# Changing a minibinder against a bacterial ATP-binding protein

A lone phenylalanine is the only aromatic residue at a site built from helices and loops, where hydrophobic and charged side chains mingle. The site belongs to the target, the ATP-binding protein of a bacterial branched-chain amino acid transport system.

Target sequence: MLEVQGLTKHFKGLTAVSGVSFSVAEGEISALIGPNGAGKTTTFNMIAGALVPSEGRISFDGRDITGLDPEVIAAAGISRTFQVVRPMVGMTVLENAMVGALAKGLDMAEAKADALAALDMVGLARRAGNEASSLTLPDRKMLEIARCLARKPRLLLLDEAMAGLRPSEADVLISVLRELNAQGLTILLIEHVMRVVMSLAGRVAVLHHGELIATGKPQEIVENPIVIESYLGRRKVEAGQ

Starting minibinder, 65 residues: SRVARRVNRFIVRQPRILARRLGHDQAAIRRMRATIERLRERHGGESGELRRNIEFALRLADNLL

Computed backbone of the complex, before any changes:
């Protein structure tokens, strides 16, 4: 479904992503992990069209999407959540979710129907009439996913969707994502919490200093000496060793 | 009412256009918001339906900016 080949991004005096290659199969939950500054968000930005790659190629379902505008990539079936959400002043939960359906060209009546279905998928249908700004953090995260689902994407990009959640709240979101994937949704996620990665991902790609250092199943990754060494040095320092 | 229906047909399309511009083209969102605001000033009192549709489109534009 998604193929990333030799993906590179230079900023003045800095190579943020260098020669990164990986793939995401249709129906897969895949995780992109690594330390802060490893190139994870820069990689997502290039896939979603927010940044133009310096080198390399990105294909989606055999179509070259490298350097296309974000609107075109979204229309091709790739939707992305954002880590920071602006306040939704004067809008209901339903109206917020409708943004995704409106973005794909539906009229208001059609957008309401698709938005309600998306809210139901994440367990927010009964809150459709509530003010979006009144939602708790877990429900706000669910609403962000519902907005993406209302566009009926083929690939969902999640950027640290579990950030700030208690473990029990994260477990609810994990269950929702598993159900969506069981229905055929392909998911690529950035996460730093290994419990979440081990619970969700069928495949993991590890970035370090802008380079891909390992790929494999979660169990293989947690046992990989190269991966352990890149993270172990940080744990030794943080533990006062 | 003929003018009001014509303005309303334009206004009801704007949420789709604004939603497509989410995070991509702030200048286009601002220009469209300004156009909708001018239509509110000129025609916003001509029907309740038109007023509500204008107000929704403006709230959407403000939340996207």
């Amino acid at each position: 479904m998604l193929e990333v080949q030799g993906l590179t991004k230079h900023f003045k005096g800095l190579t943020a992503v260098s020669g990164v290659s990986f793939s995401v199969a249709e129906g897969e939950i895949s995780a992109l992990i690594g330390p802060n500054g490893a190139g994870k968000t820069t990689t997502f930005n290039m896939i979603a069209g927010a940044l133009v790659p310096s080198e390399g190629r990105i294909s989606f379902d055999g179509r070259d999407i490298t350097g296309l505008d974000p609107e075109v990539i979204a229309a091709a079936g790739i939707s992305r959540t954002f880590q920071v959400v602006r306040p939704m002043v004067g809008m209901t939960v339903l109206e917020n979710a409708m943004v995704g359906a409106l973005a794909k060209g539906l009229d208001m009546a059609e957008a309401k129907a698709d938005a309600l279905a998306a809210l139901d998928m994440v367990g927010l249908a009964r809150r459709a009439g509530n003010e979006a700004s009144s939602l708790t953090l877990p429900d706000r995260k669910m609403l962000e996913i519902a907005r993406c689902l209302a566009r009926k994407p083929r690939l969902l990009l999640l950027d640290e969707a579990m950030a700030g959640l208690r473990p029990s709240e994260a477990d609810v979101l994990i269950s929702v994502l598993r159900e969506l994937n069981a229905q055929g949704l392909t998911i690529l996620l950035i996460e730093h919490v290994m419990r979440v990665v081990m619970s969700l991902a069928g495949r993991v790609a590890v970035l370090h200093h802008g380079e891909l250092i390992a790929t494999g199943k979660p169990q293989e990754i947690v046992e990989n000496p190269i991966v352990i060494e890149s993270y172990l040095g940080r744990r030794k320092v943080e533990a006062g060793q | 009412s003929r003018v009001a229906r014509r303005v309303n047909r334009f206004i009801v399309r704007q949420p789709r256009i604004l939603a497509r511009r989410l995070g991509h083209d702030q200048a286009a969102i601002r220009r469209m918001r300004a156009t909708i605001e001018r239509l509110r000033e000129r025609h916003g009192g001509e029907s309740g339906e038109l007023r509500r549709n204008i107000e929704f489109a403006l709230r959407l534009a403000d939340n996207l900016l």

All structures here are computed, and each effect on binding is inferred from the modelled interface rather than measured.

## Round 1: F56E

F56E, in the binder's third helix, is predicted to impair binding. Neither version can be placed reliably on the target, so contacts offer no explanation. The start remains the running best.

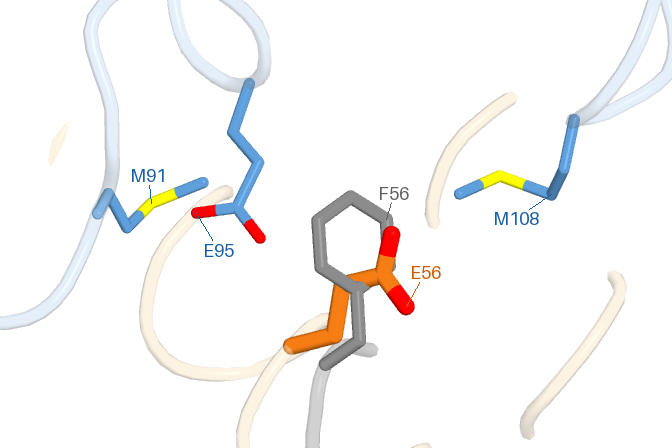
F56E with target M91, E95 and M108, showing the old side chain in gray, the new in orange and target residues in blue. These views use one predicted model apiece and draw its polar contacts as dashes; the description keeps to bonds found in a majority of the models.

## Round 2: R16K, L22I and D62N

Together, R16K in the first helix, L22I in the following loop and D62N in the third helix leave predicted binding essentially unchanged. The placement stays uncertain, and none is kept.

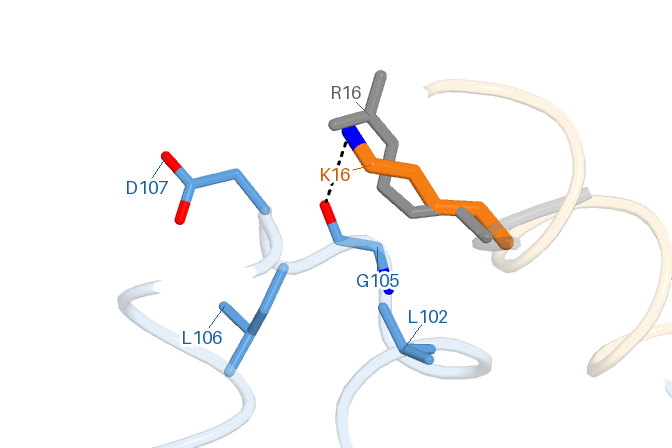
R16K with target L102, G105, L106 and D107.

## Round 3: P15S

P15S is predicted to improve binding greatly and is carried forward. The binder gains a credible placement, with S15 grazing target L102. Proline lacks the backbone amide hydrogen that a helix uses, so a more regular first helix may matter more than this faint contact.

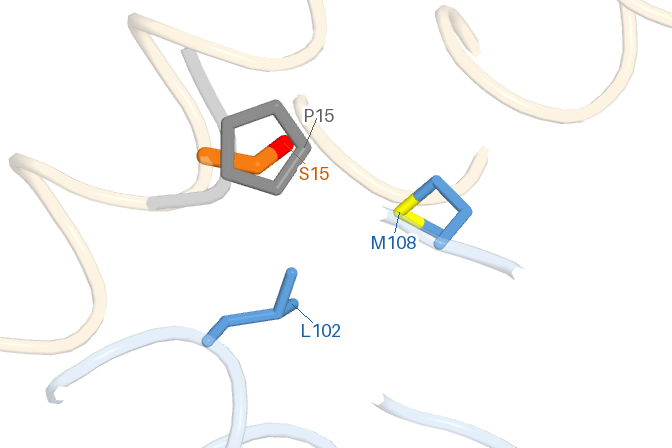
P15S with target L102 and M108.

## Round 4: R20L, E37I and R40L

Combining R20L, E37I and R40L brings a large predicted improvement in binding, and all three are kept. In the first helix, R20 forms a salt bridge with target E71 and a hydrogen bond to the A103 backbone, but lies near the target's positive R151. L20 instead rests against target P70 and E71.

The binder shifts, bringing I11 and S15 against target L102 and moving V12 from target M108 to G105. Positions 37 and 40, in the second helix, make no lasting contact. Relief of charge repulsion is plausible, though no change is isolated.

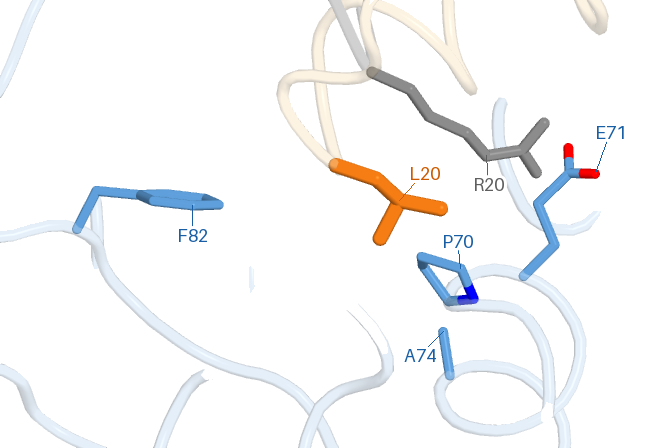
R20L with target P70, E71, A74 and F82, the old binder overlaid on the new pose.

## Round 5: R13E

R13E is predicted to impair binding severely and is discarded. Neither residue at this first-helix position steadily touches the target, yet the binder moves, and I11 and S15 leave target L102. The charge reversal presumably acts indirectly.

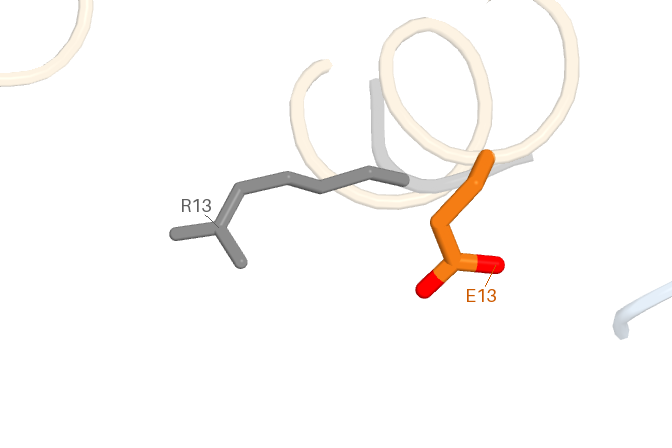
R13E, the old binder overlaid on the new pose, with no target residue close enough to draw.

## Round 6: G23D, A28D and L65A

With G23D, A28D and L65A, binding is predicted to improve, making this the running best. The changes lie in a loop, the second helix and the chain's end, respectively. None of these positions engages the target before or after, so contacts leave the gain unexplained.

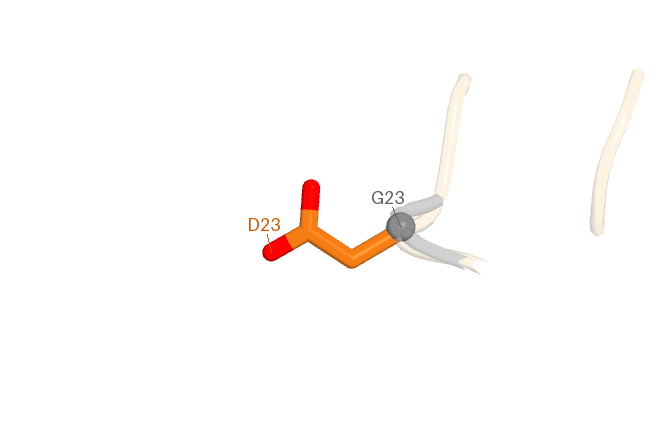
G23D, with no target residue close enough to draw.

## Round 7: L20F, L22R and F56V

L20F, L22R and F56V are predicted to impair binding sharply and are dropped. In the running best, L20 lies against target E71 and A74, L22 against target P70 and E71, and F56 across target M91, E95, L102 and M108. The variant has no reliable placement. Valine probably cannot span the ring's largely hydrophobic patch, although either other change could be responsible.

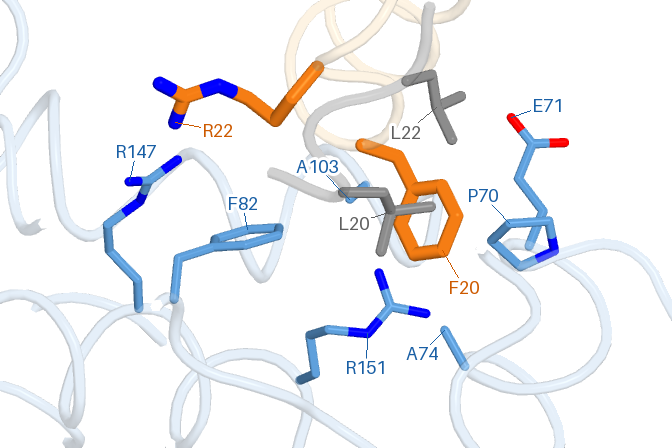
L20F and L22R with target P70, E71, A74, F82, A103, R147 and R151.

## Round 8: S15I, L20R and R21N

After S15I, L20R and R21N, predicted binding is much impaired, so the running best stands. S15 nestles against target V99, L102 and A103, whereas I15 meets L102 and M108 from a shifted position. Binder residue 20 trades target E71 and A74 for A103.

The binder's loop residue R21 lies along target F82 and R86, despite the latter's like charge, hydrogen-bonds to the V84 backbone and forms a salt bridge with E144. The shorter, neutral N21 merely brushes target E71. Any of these losses could contribute.

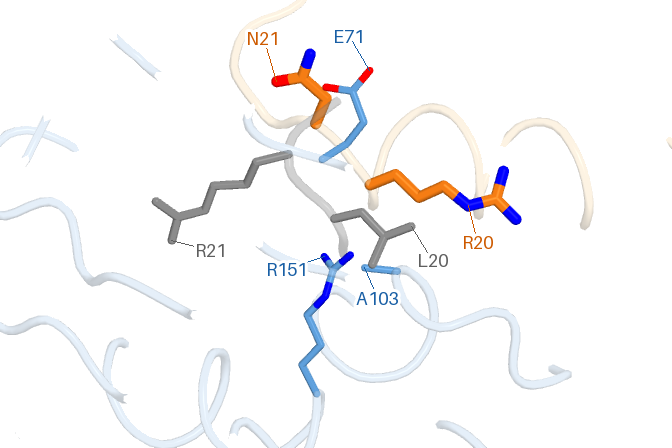
L20R and R21N with target E71, A103 and R151, the old binder overlaid on the new pose.

## Round 9: L22F, N53Y and R59E

The set L22F, N53Y and R59E is predicted to impair binding strongly and is not kept. F22 retains the contacts with target P70 and E71, and Y53, in the third helix, leans on target M108, which N53 only skims. E59 still meets target M91 but loses arginine's salt bridge to target E95, a likely but unisolated cause.

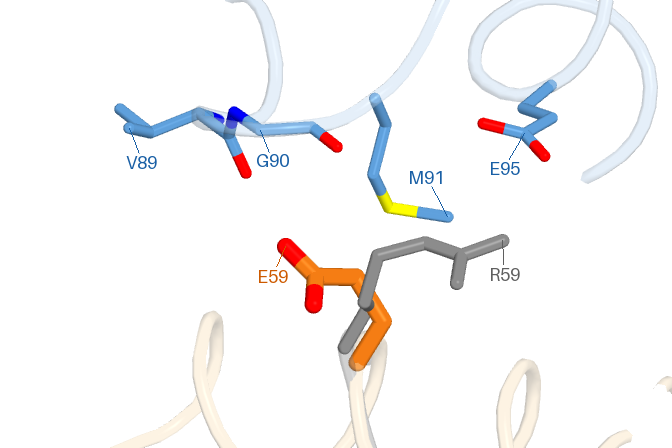
R59E with target V89, G90, M91 and E95.

## Round 10: S15I, R21L and L22Q

S15I, R21L and L22Q cause a steep fall in predicted binding and are set aside. As the binder shifts, I15 keeps only target L102, L21 holds none of arginine's partners, and residue 22 moves from target P70 and E71 to F82. Leucine cannot supply a salt bridge, which may add to the cost.

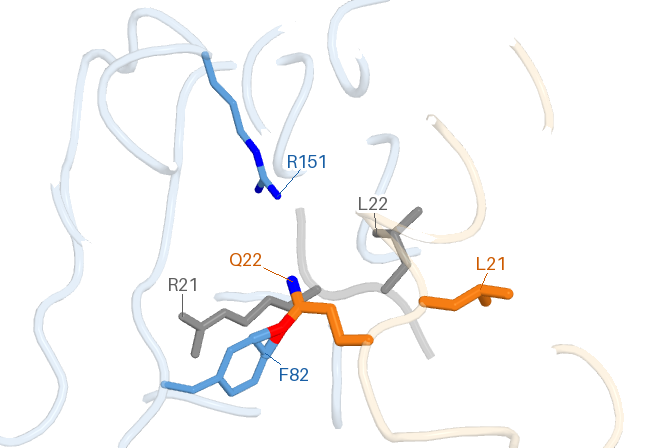
R21L and L22Q with target F82 and R151, the old binder overlaid on the new pose.

## Round 11: S15I

S15I alone is predicted to impair binding greatly, so serine stays. I15 retains target L102 but loses V99 and A103. The binder is displaced: I11 leaves target L102, V12 leaves target G105, and R16 loses its hydrogen bond to the target's A103 backbone. A branched side chain appears too bulky for this close approach, which could also account for rounds 8 and 10.

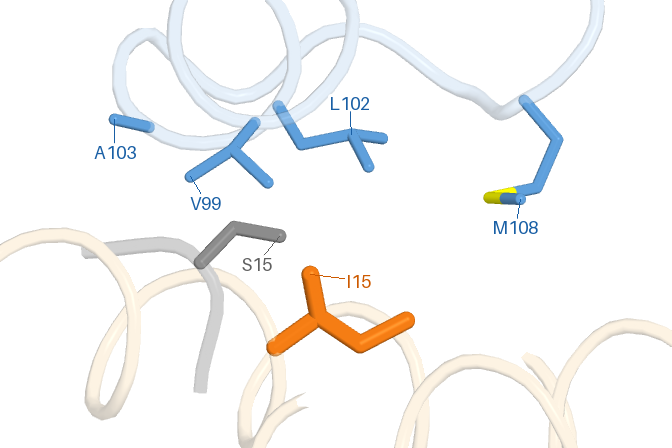
S15I with target V99, L102, A103 and M108.

## Round 12: L20R, R38A and A65L

For L20R, R38A and A65L, the prediction is heavily impaired binding, and none is retained. Residue 20 again exchanges target E71 and A74 for A103, and the accompanying shift separates S15 from target V99. Positions 38 and 65 have no stable contacts, so suspicion falls on R20, without proof.

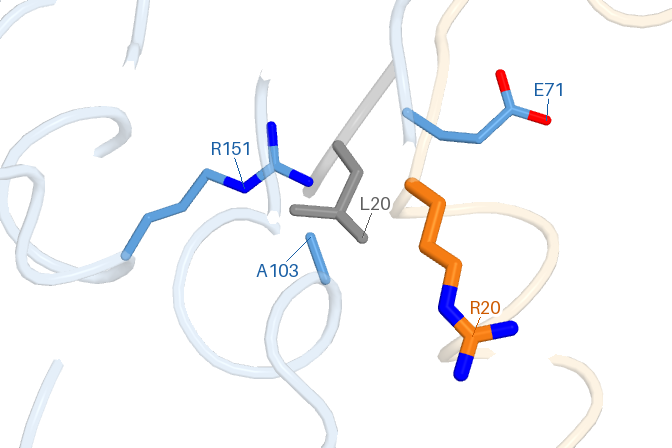
L20R with target E71, A103 and R151, the old binder overlaid on the new pose.

## Round 13: F10L, E41D and G48P

F10L, E41D and G48P, one in each helix, are predicted to impair binding markedly and are rejected. None of these positions steadily contacts the target, yet R16 loses its hydrogen bond to target A103 and L22 parts from target E71. Altered helix geometry is possible, but the contacts do not identify a cause.

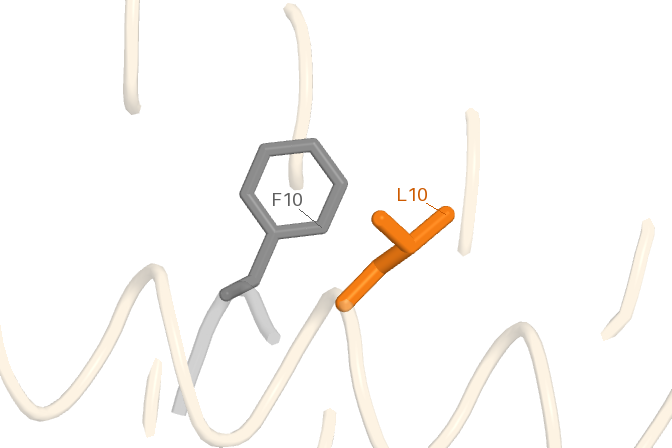
F10L, the old binder overlaid on the new pose, with no target residue close enough to draw.

## Round 14: N63V

N63V greatly impairs predicted binding, so asparagine remains. Near the end of the third helix, N63 sits against target M88 and hydrogen-bonds to the V89 backbone. With valine, no dependable placement is found. Its side chain cannot form hydrogen bonds, suggesting that this polar contact anchors the helix.

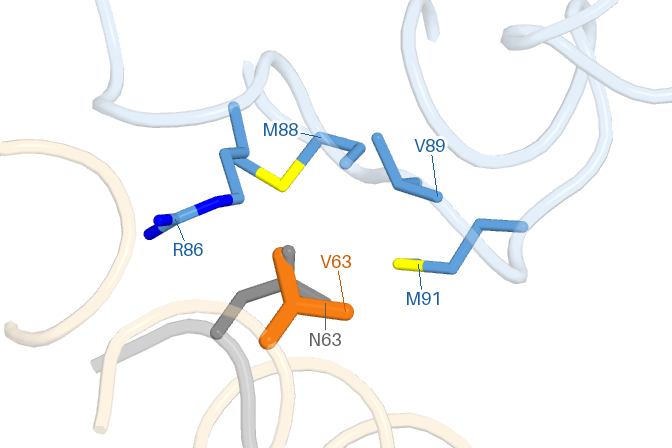
N63V with target R86, M88, V89 and M91.

## Round 15: S15I, R16Q and D23G

Under S15I, R16Q and D23G, binding is predicted to suffer badly, and the running best is unchanged. I15 again loses target V99 and A103, while residue 16 transfers its hydrogen bonding along the target backbone from A103 to G105 and L106. Position 23 stays without a steady partner. The binder's shift resembles that with S15I alone, leaving the effect of R16Q uncertain.

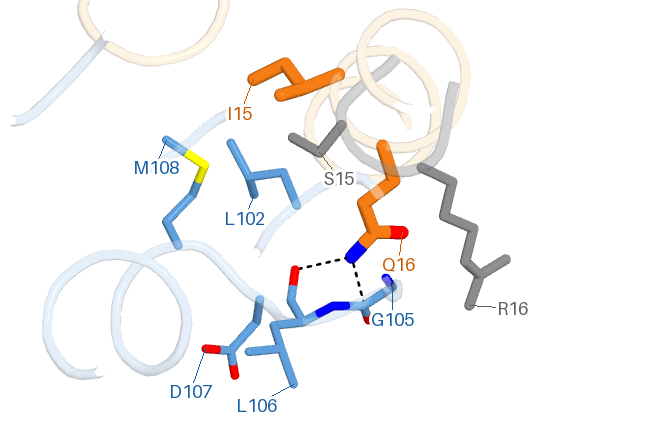
R16Q and S15I with target L102, G105, L106, D107 and M108, the old binder overlaid on the new pose.

## Round 16: S15V, R21N and N63W

S15V, R21N and N63W are predicted to impair binding severely and are not adopted. The variant cannot be placed with confidence. It adds branching where S15 meets target V99, L102 and A103, removes the charge paired with target E144, and replaces the amide bonded to target V89. Each is a plausible cause.

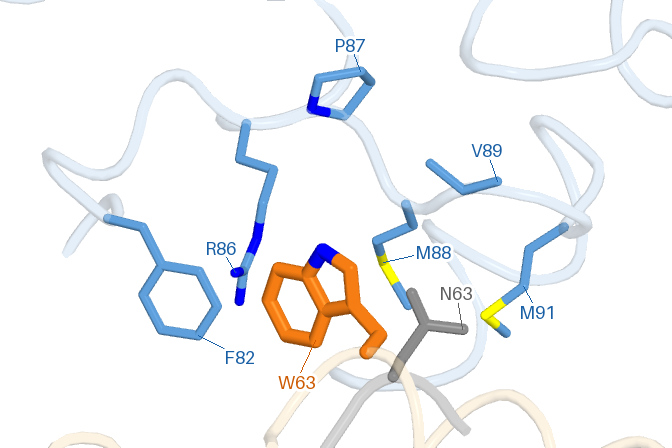
N63W with target F82, R86, P87, M88, V89 and M91.

## The changes carried forward

The overall best is the round 6 design, carrying P15S, R20L, G23D, A28D, E37I, R40L and L65A. Its interface is modelled with confidence, and its predicted binding far exceeds that of the start.

Final sequence: SRVARRVNRFIVRQSRILALRLDHDQADIRRMRATIIRLLERHGGESGELRRNIEFALRLADNLA

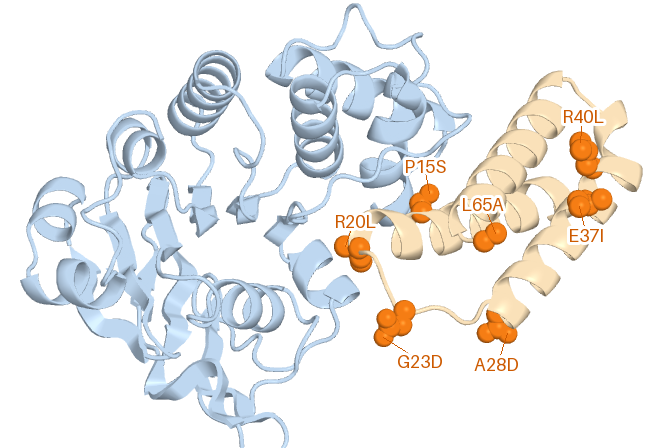
The final complex, with the target pale blue, the binder pale orange and side chains that differ from the start as orange spheres.

The predictions favor a small, helix-compatible serine at binder position 15, against target V99, L102 and A103. Around it, binder I11, V12 and L18 supply hydrophobic contacts, and R16 bonds to the target backbone. They also favor asparagine at 63, within hydrogen-bonding reach of the target's V89 backbone.

On the less direct evidence of combined changes, they favor leucines at 20 and 22 around target E71, phenylalanine at 56 across target M91, L102 and M108, and arginines at 21 and 59 paired with target E144 and E95, respectively. They disfavor proline or branched bulk at 15, valine at 63, glutamate at 13 and, more tentatively, arginine at 20.